# Mutating a minibinder against a DUF3617 family protein

The target is a DUF3617 family protein from Alphaproteobacteria.

Target sequence: MKQKSLFSAAMIAALAFSFSTVASDDEGDKKELTRGEKRLEKIERDYEPTGKTRYCVNLRFLRDSKIIDDKTIFFHGLGKTGYMNRMSNRCARLAQEERFMYSTSISQLCKGEIITVLDSFGRQWGSCSLGKFEEWKKKDKDDKEQEKDDQ

Starting binder: MLFDLSDPNVPPIDVPAEKVQEIAEMARRLGRLYLLEWDSEDGSTRNRIPIGKDGSVMYFQEPQ

In silico complex, binder last:
């Protein structure tokens, strides 16, 4: 709830309306990337796929995950590693809620593991099955082209 | 951070997430409940792993 008063008070009166309505109504769809698309862009800037896949990853190597869309999760690993997991079916509301859970008795996260999407009240929305983990690695400082230390 | 959920008088200690298997084994051996918790490096998510008395592990991730 910030800067509301600033918004609503003077500017509406000045520009009448066109100012805010035109800018935000349907415009968001046209040029704005989704949060997941922005994340994917950043990931692809910093990481590259290695071509290797894994069936399982030990939980000790996972730090967090970024939701790309309803079928795609990027798991940040230790150091320079990461794992892209692309599911065959959409997890309803996964990208909207960005909240999920799973259980395991072997301390590994594997293809076929069921994750469950939760809302902020803990209500379950849907479950889906993970795919294989595609290994990604942080680029080596742009290989040596990282000249711009001042940039 | 590792919390001993079976004994609220034990202060939490700084245990890295890599130790999840060791903690699960300890939970099973001692019959105790633990919670391993950490935030992502960029602070955007909180990760929680409740570890049951049988060594079972649940994982939760939520935005913050």
């Amino acid at each position: 709830m910030k800067q509301k008063s600033l918004f609503s008070a003077a500017m509406i009166a000045a520009l009448a309306f066109s100012f805010s309505t035109v800018a935000s109504d349907d415009e968001g769809d046209k040029k704005e990337l989704t949060r997941g698309e922005k994340r994917l862009e950043k990931i692809e800037r910093d990481y590259e796929p290695t071509g290797k896949t894994r069936y399982c990853v030990n939980l000790r190597f996972l730090r967090d995950s970024k939701i790309i869309d309803d079928k795609t999760i990027f798991f940040h690993g230790l150091g320079k590693t990461g794992y892209m997991n692309r599911m065959s079916n959409r997890c309803a509301r996964l990208a909207q809620e960005e909240r999920f859970m799973y259980s395991t008795s072997i301390s590994q996260l594997c293809k076929g593991e069921i994750i469950t999407v939760l809302d902020s009240f803990g209500r379950q929305w849907g479950s889906c099955s993970l795919g294989k983990f595609e290994e990604w690695k942080k680029k080596d400082k742009d290989d040596k082209e990282q000249e711009k230390d001042d940039q | 951070m590792l919390f001993d959920l079976s004994d609220p008088n034990v202060p939490p200690i700084d245990v890295p997430a890599e130790k999840v298997q060791e903690i699960a084994e300890m939970a099973r051996r001692l019959g105790r409940l633990y919670l391993l918790e950490w935030d992502s490096e960029d602070g955007s998510t909180r990760n929680r792993i409740p570890i049951g008395k049988d060594g079972s592990v649940m994982y939760f991730q939520e935005p913050q």

Nothing here has been measured: every structure and outcome is a computed prediction.

## Thr45 to Glu

What happens when the binder's Thr45, a strand residue that grazes target Asp64 and Ser65, becomes Glu? Predicted affinity falls sharply, and the starting design remains the reference for comparison. The mutant cannot be placed reliably on the target, so its contacts are unknown. Repulsion between the new carboxylate and target Asp64 is a plausible cause.

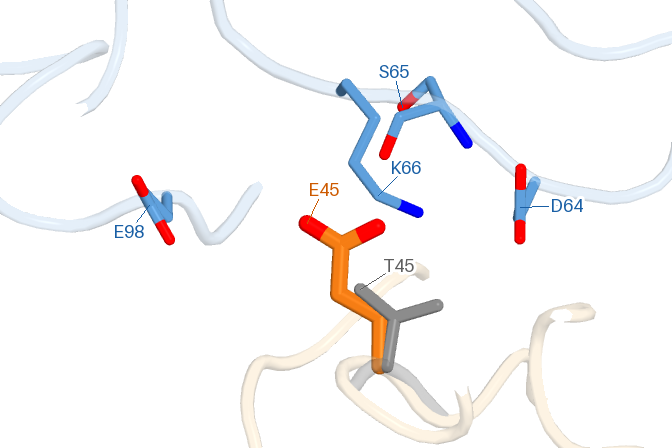
Thr45 to Glu, laid onto the reference pose near target Asp64, Ser65 and Lys66, with the old side chain gray, the new one orange and target residues blue. Each close-up shows one of several predicted models, with close polar atoms joined by dashes; only those that persist from model to model count as bonds in the text.

## Pro63 to His

Near the binder's C-terminus, Pro63 rests against target Glu98 and Arg99. What does His do there? The design ranks far worse and is dropped. No trustworthy binding arrangement emerges, but proline's compact ring may supply a fit and backbone rigidity that histidine lacks.

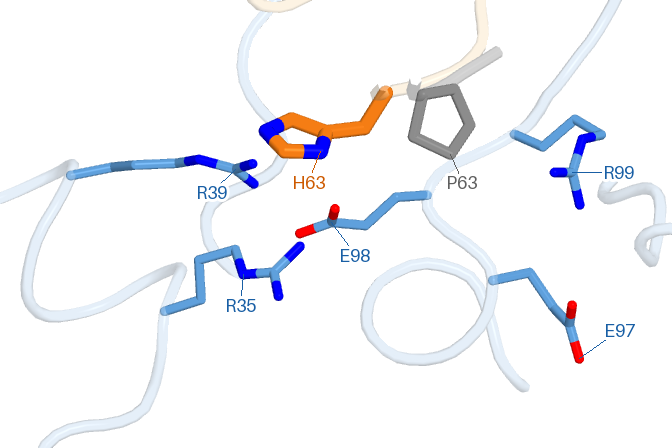
Pro63 to His, with target Arg35, Arg39, Glu98 and Arg99.

## Val57 to Asn

Val57, in the binder's fourth strand, lies against target Thr104 and shares a backbone hydrogen bond with it. Can Asn take its place? The modelled interaction gets much weaker, so Val stays. The mutant's position on the target is uncertain. Since Asn has the same backbone groups, the likely problem is a polar side chain where a hydrophobic one belongs.

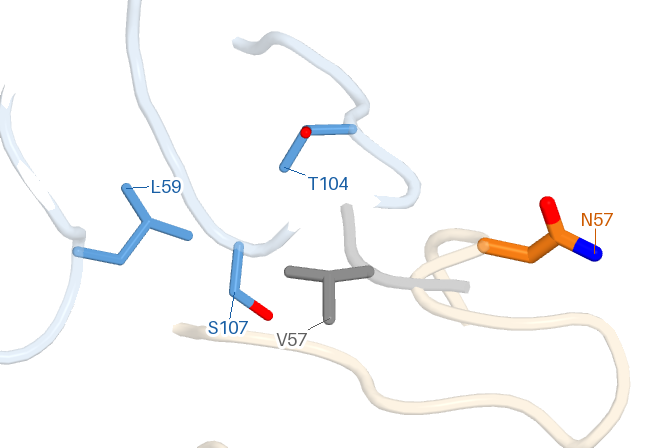
Val57 to Asn, laid onto the reference pose beside target Leu59, Thr104 and Ser107.

## Asn47 to Lys

How does Lys compare with the binder's Asn47, a third-strand residue in glancing contact with target Arg63 and Asp64? Predicted affinity decreases steeply, and the reference is unchanged. There is no dependable complex to inspect, though a long, positive side chain might be crowded here or repelled by target Arg63.

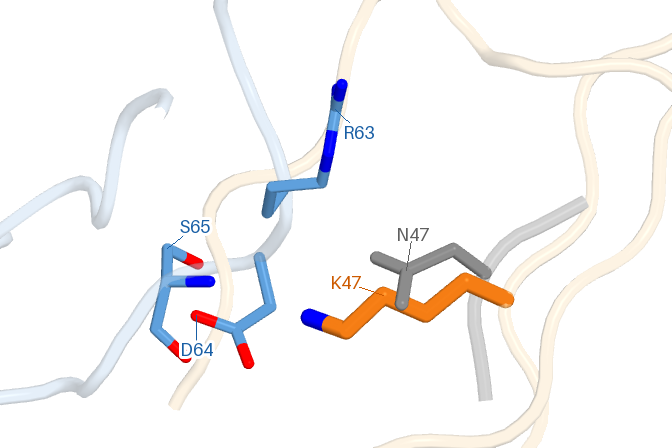
Asn47 to Lys, laid onto the reference pose near target Arg63, Asp64 and Ser65.

## Lys19 to Arg and Gln21 to Asn

The binder's loop residue Lys19 has no lasting target contact, while Gln21, in its first helix, hydrogen-bonds to target Asn58 and touches Ser107. What if they become Arg and Asn, respectively? This design ranks better and becomes the reference.

Arg19 also lacks a steady partner, and Asn21 makes the same contacts as Gln. A shorter amide might hold its hydrogen bond with less loss of freedom, but the contacts do not explain the gain, and neither mutation can be credited alone.

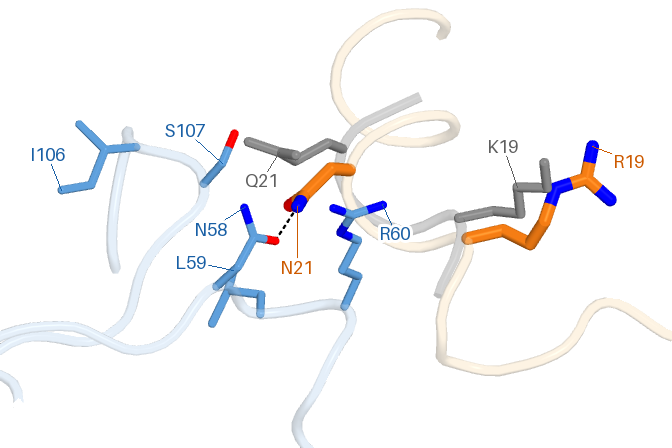
Gln21 to Asn and Lys19 to Arg, with target Asn58, Leu59, Arg60 and Ser107.

## Ala17 to Pro

Ala17, in a binder loop, only brushes target Arg63. What does Pro change? Predicted affinity rises, and the mutation is carried forward. Pro17 sits more fully against target Arg63, and the binder's Val57 gains contact with target Leu59. The ring probably adds packing surface while stiffening the loop that leads into the helix.

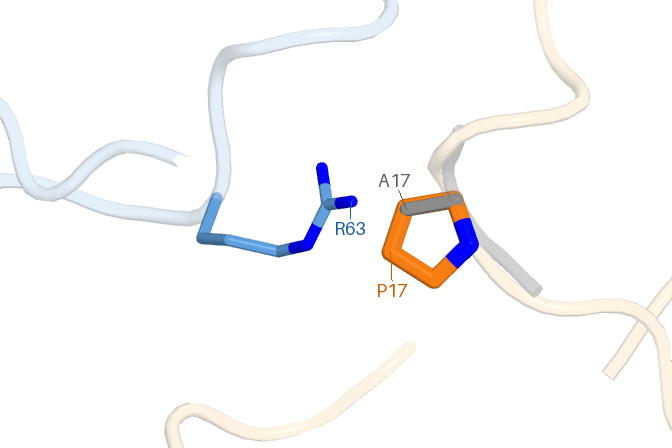
Ala17 to Pro beside target Arg63.

## Pro50 to Tyr

Does it matter if Pro50, a residue of the binder's third strand with no persistent target contact, becomes Tyr? The design is predicted to bind more tightly and takes over as the reference.

Tyr50 has no steady contact either, but elsewhere binder Ser44 gains a hydrogen bond to target Lys66, and binder Ser56 meets target Ser105. The benefit may be indirect: proline lacks the backbone NH used in strand pairing, so replacing it could help the binder's sheet settle.

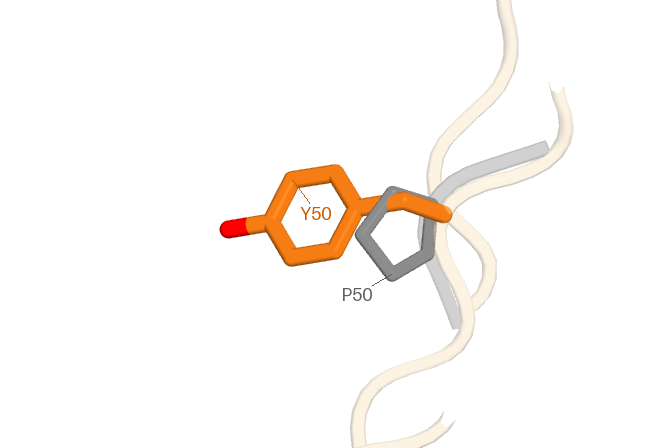
Pro50 to Tyr, with no target residue close enough to draw.

## Val57 to Leu and Tyr59 to Phe

Binder Val57 touches target Leu59 and Thr104, and binder Tyr59 lies against target Phe100 and Tyr102. What follows from Leu at 57 and Phe at 59? Predicted affinity is about the same, and neither mutation is kept.

Both backbone hydrogen bonds, to target Thr104 and Tyr102, survive. Phe59 retains the aromatic neighbors, suggesting that the hydroxyl is dispensable, while Leu57 trades target Leu59 for Ser107. Elsewhere, binder Val20 gains a contact, and Asn21, Ser44 and Ser56 lose some.

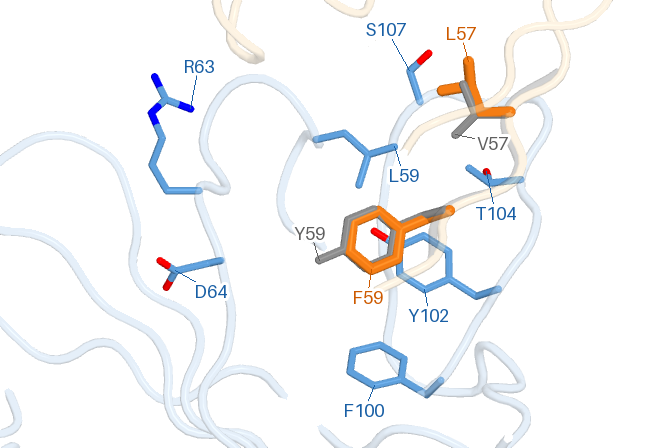
Val57 to Leu and Tyr59 to Phe, with target Leu59, Phe100, Tyr102, Thr104 and Ser107.

## Tyr59 to Ile and Pro63 to His

What about replacing the binder's Tyr59, beside target Phe100 and Tyr102, with Ile, and its Pro63, beside target Glu98 and Arg99, with His? The modelled interaction becomes far weaker, and the reference stands.

Ile59 keeps target Tyr102 but loses Phe100. His63 hydrogen-bonds to target Arg35, Arg39 and the backbone of Glu98, yet gives up Arg99. Histidine is the likelier culprit, since it was damaging alone in the starting design, although Ile may contribute.

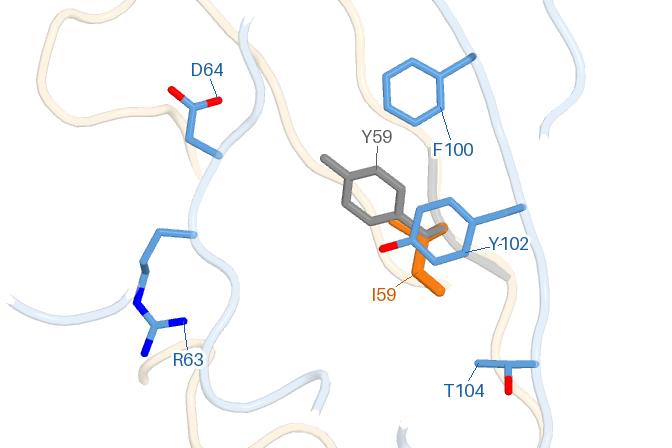
Tyr59 to Ile, with target Phe100, Tyr102 and Thr104.

## Ser40 to Asp

Ser40 sits in a binder loop against target Asp64. How does Asp fare there? Predicted affinity falls, so Ser is retained. Asp40 has no stable target contact, and binder Pro17 loses touch with target Arg63. The neighboring negative charges probably push the loop and target apart.

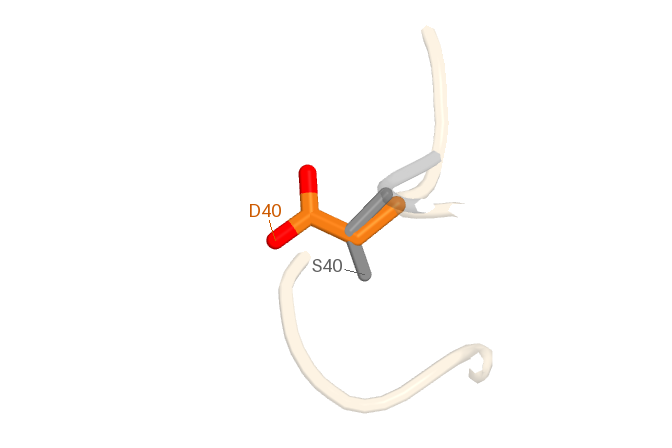
Ser40 to Asp, with the old binder laid onto the new pose and no target residue near enough to draw.

## Glu18 to Asp and Asn21 to Ser

The binder's loop residue Glu18 forms a salt bridge with target Arg63, and its Asn21 hydrogen-bonds to target Asn58 and touches Ser107. What comes of shortening them to Asp and Ser? The design ranks worse and is set aside.

Asp18 rests against target Arg60 without the salt bridge, and Ser21 only skims its former partners. Both side chains seem too short for the original polar contacts, but their effects cannot be separated.

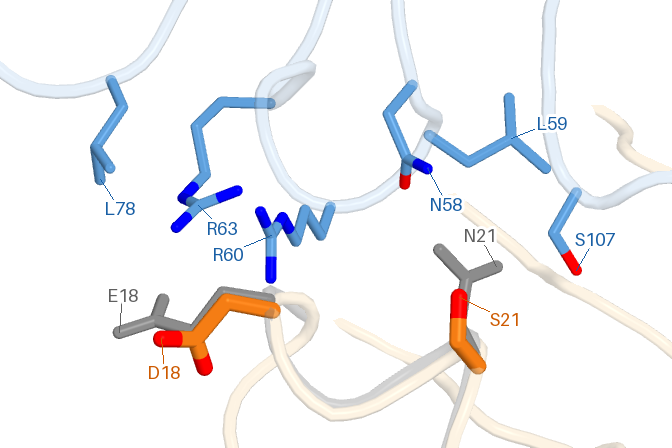
Asn21 to Ser and Glu18 to Asp, with target Asn58, Arg60, Arg63 and Ser107.

## Asn21 to Phe

Can Phe stand in for the binder's Asn21, with its hydrogen bond to target Asn58 and contact with Ser107? This design is predicted to bind more weakly, and Asn stays.

The ring spreads across target Asn58, Leu59, Arg60 and Ser107 but cannot make the hydrogen bond. Binder Ser44 also loses its bond to target Lys66. On this largely polar patch, broader contact apparently does not make up for a well-placed amide.

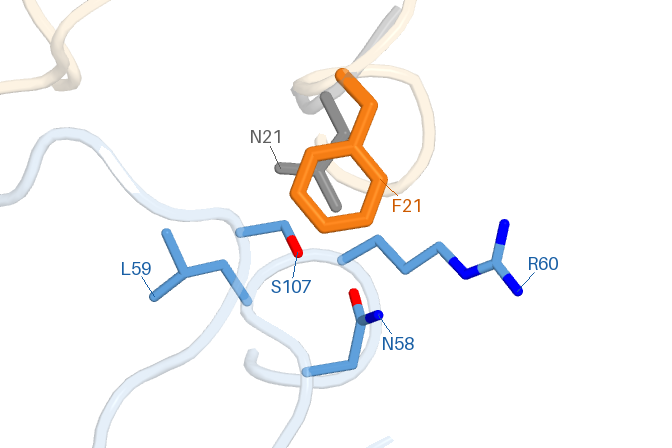
Asn21 to Phe, with target Asn58, Leu59, Arg60 and Ser107.

## Tyr59 to Arg

What if the binder's Tyr59, nestled against target Phe100 and Tyr102, becomes Arg? The ranking hardly moves, and the reference keeps Tyr. Arg59 loses Phe100 but preserves the packing and backbone bond with target Tyr102, and it hydrogen-bonds to the backbone of target Leu62 and Arg63. Those bonds may offset the lost aromatic contact.

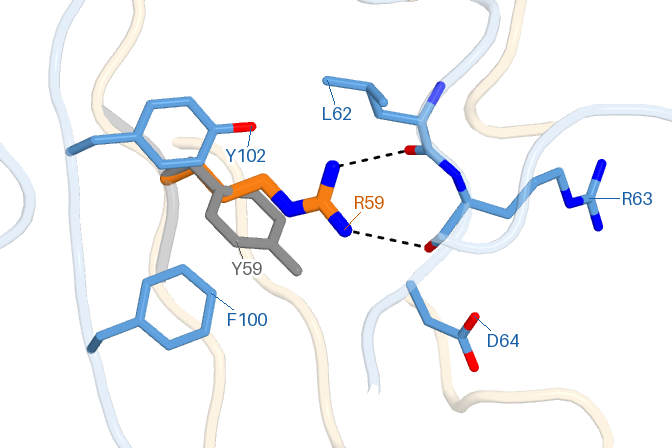
Tyr59 to Arg, with target Leu62, Arg63, Phe100 and Tyr102.

## Leu33 to Lys and Val57 to Ile

The binder's Leu33 lies in a loop without regular target contact, while its Val57 touches target Leu59 and Thr104. What do Lys at 33 and Ile at 57 bring? Predicted affinity is essentially unchanged, and neither is adopted.

Lys33 finds no steady partner, and Ile57 reproduces valine's contacts, as might be expected of another branched hydrophobic residue. Binder Asn21 gains a hydrogen bond to target Ser107, while binder Ser56 loses target Ser105.

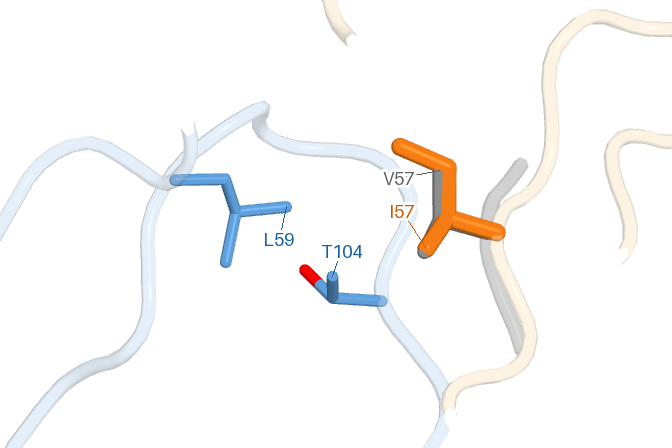
Val57 to Ile, with target Leu59 and Thr104.

## Tyr59 to His

How does His compare with the binder's Tyr59 against target Phe100 and Tyr102? The modelled interaction is about as strong as before, so Tyr remains. His59 loses Phe100 but keeps the packing and backbone bond with target Tyr102 and adds a side-chain hydrogen bond to it. Again, a polar contact may compensate for lost packing.

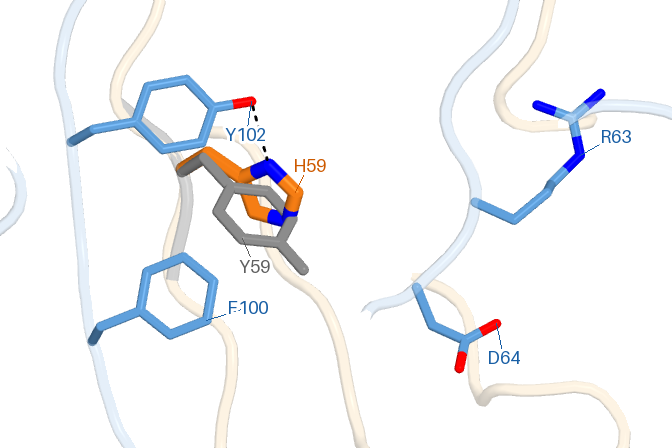
Tyr59 to His, with target Phe100 and Tyr102.

## Glu18 to Arg and Tyr59 to Glu

Binder Glu18 pairs with target Arg63, and binder Tyr59 contacts target Phe100 and Tyr102. What happens with Arg at 18 and Glu at 59? Predicted affinity decreases greatly, and both mutations are discarded.

Arg18 loses the salt bridge and touches target Leu78, while target Arg63 pairs with binder Glu41 and leaves binder Pro17. Glu59 makes the same contacts that His did. That casts suspicion on the charge reversal at 18, but a carboxylate beside aromatic rings could also be costly, and neither mutation is tested alone.

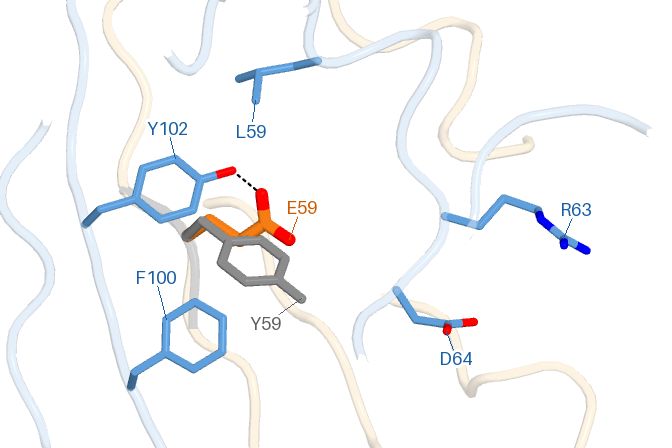
Tyr59 to Glu, with target Arg63, Asp64, Phe100 and Tyr102.

## Pro63 to Asp

What does Asp do in place of the binder's Pro63, which leans on target Glu98 and Arg99? The design ranks much worse, leaving the reference intact. Asp63 makes a backbone hydrogen bond with target Glu98, but brings like charges together and loses Arg99. Repulsion probably adds to the cost of removing proline's packing and rigidity.

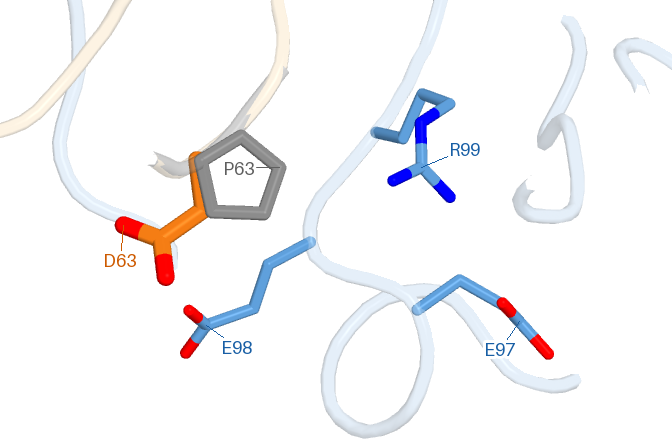
Pro63 to Asp, with target Glu97, Glu98 and Arg99.

## Ser40 to Tyr and Thr45 to Gln

Binder Ser40 contacts target Asp64, and binder Thr45 now lightly touches target Ser65 and Lys66. What results from enlarging them to Tyr and Gln? Predicted affinity falls, and the pair is not kept.

Tyr40 reaches target Arg63, Asp64 and Lys66 and hydrogen-bonds to His76. Gln45 bonds to target Asp64 and the backbone of Ser65. Although binder Asn21 loses target Ser107, the mostly richer contacts do not explain the decline. Stripping water from this charged surface may cost more than the new bonds return.

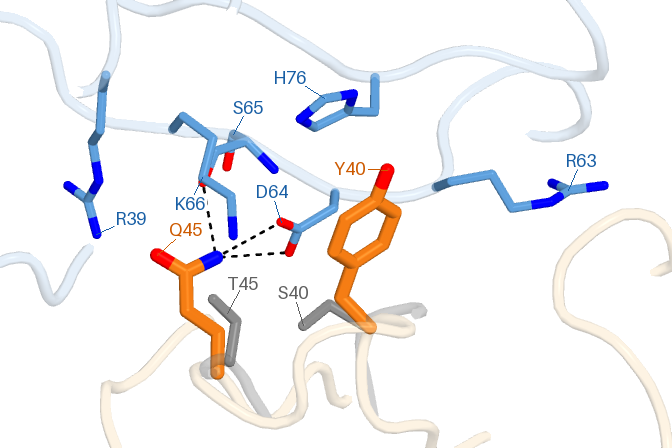
Ser40 to Tyr and Thr45 to Gln, with target Arg63, Asp64, Ser65, Lys66 and His76.

## Ile49 to Tyr

Ile49, in the binder's third strand, has no consistent target contact. What changes with Tyr? Predicted affinity increases, making this design the reference.

Tyr49 just reaches target Leu59, Leu62 and Tyr102. Binder Asn21 gains a hydrogen bond to target Ser107, while binder Ser44 loses its bond to target Lys66. The longer side chain may help cover a hydrophobic patch, though such light contact makes this explanation tentative.

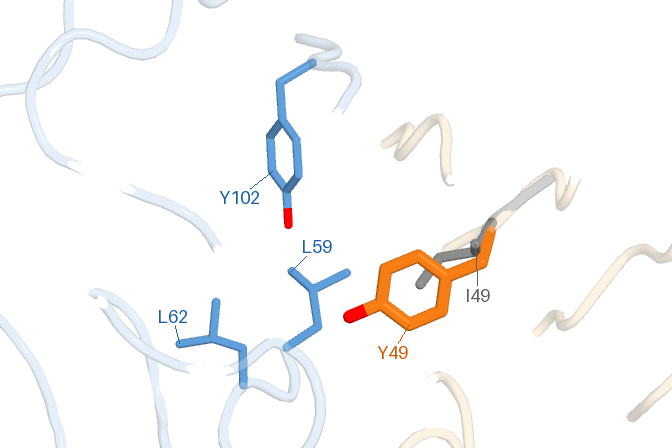
Ile49 to Tyr, with target Leu59, Leu62 and Tyr102.

## What this target wants from a binder

The best design overall carries Ala17 to Pro, Lys19 to Arg, Gln21 to Asn, Ile49 to Tyr and Pro50 to Tyr. It ranks far better than the start, and its interface is predicted with confidence.

Final binder: MLFDLSDPNVPPIDVPPERVNEIAEMARRLGRLYLLEWDSEDGSTRNRYYIGKDGSVMYFQEPQ

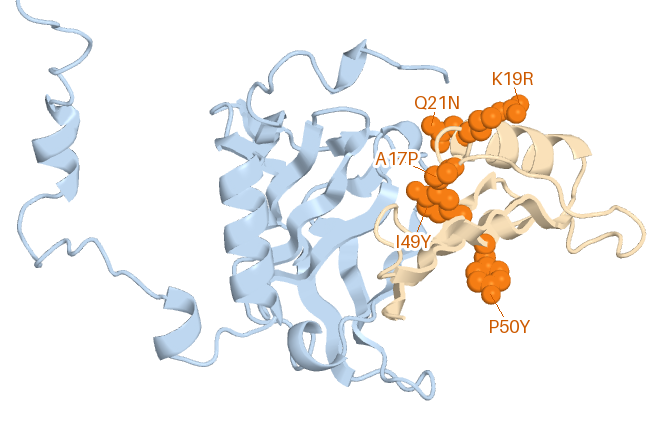
The final complex, with the target pale blue, the binder pale orange and side chains that differ from the start as orange spheres.

The predictions favor a binder strand paired with the target's own, through backbone hydrogen bonds from binder Val57, Tyr59 and Gln61 to target Thr104, Tyr102 and Phe100. Along it, binder Met58 and Phe60 cover target Met101, binder Gln61 bonds to target Ser65, and binder Glu62 pairs with target Arg99. Nearby, binder Trp38 holds target Arg63, and binder Asp42 pairs with target Lys66. These supporting side chains are never varied, so their importance is inferred from the structure.

Among the binder positions tested, 57 favors an aliphatic side chain and 63 favors proline. Position 59 is more tolerant, with Arg and His roughly matching Tyr. Position 21 appears to want an amide that reaches target Asn58, and 40 a small, neutral residue. Glu is the safest choice at 18, although it is only changed alongside other residues and its salt bridge is not among the final contacts. The gains come from around the pairing strand, including Pro at 17 and Tyr at 49 and 50.

The predictions disfavor acidic residues at binder positions 40, 45 and 63, close to the target's own carboxylates, as well as Lys at 47, Asn at 57 and His at 63. They also argue against adding bulk over the target's polar patches simply to gain contacts.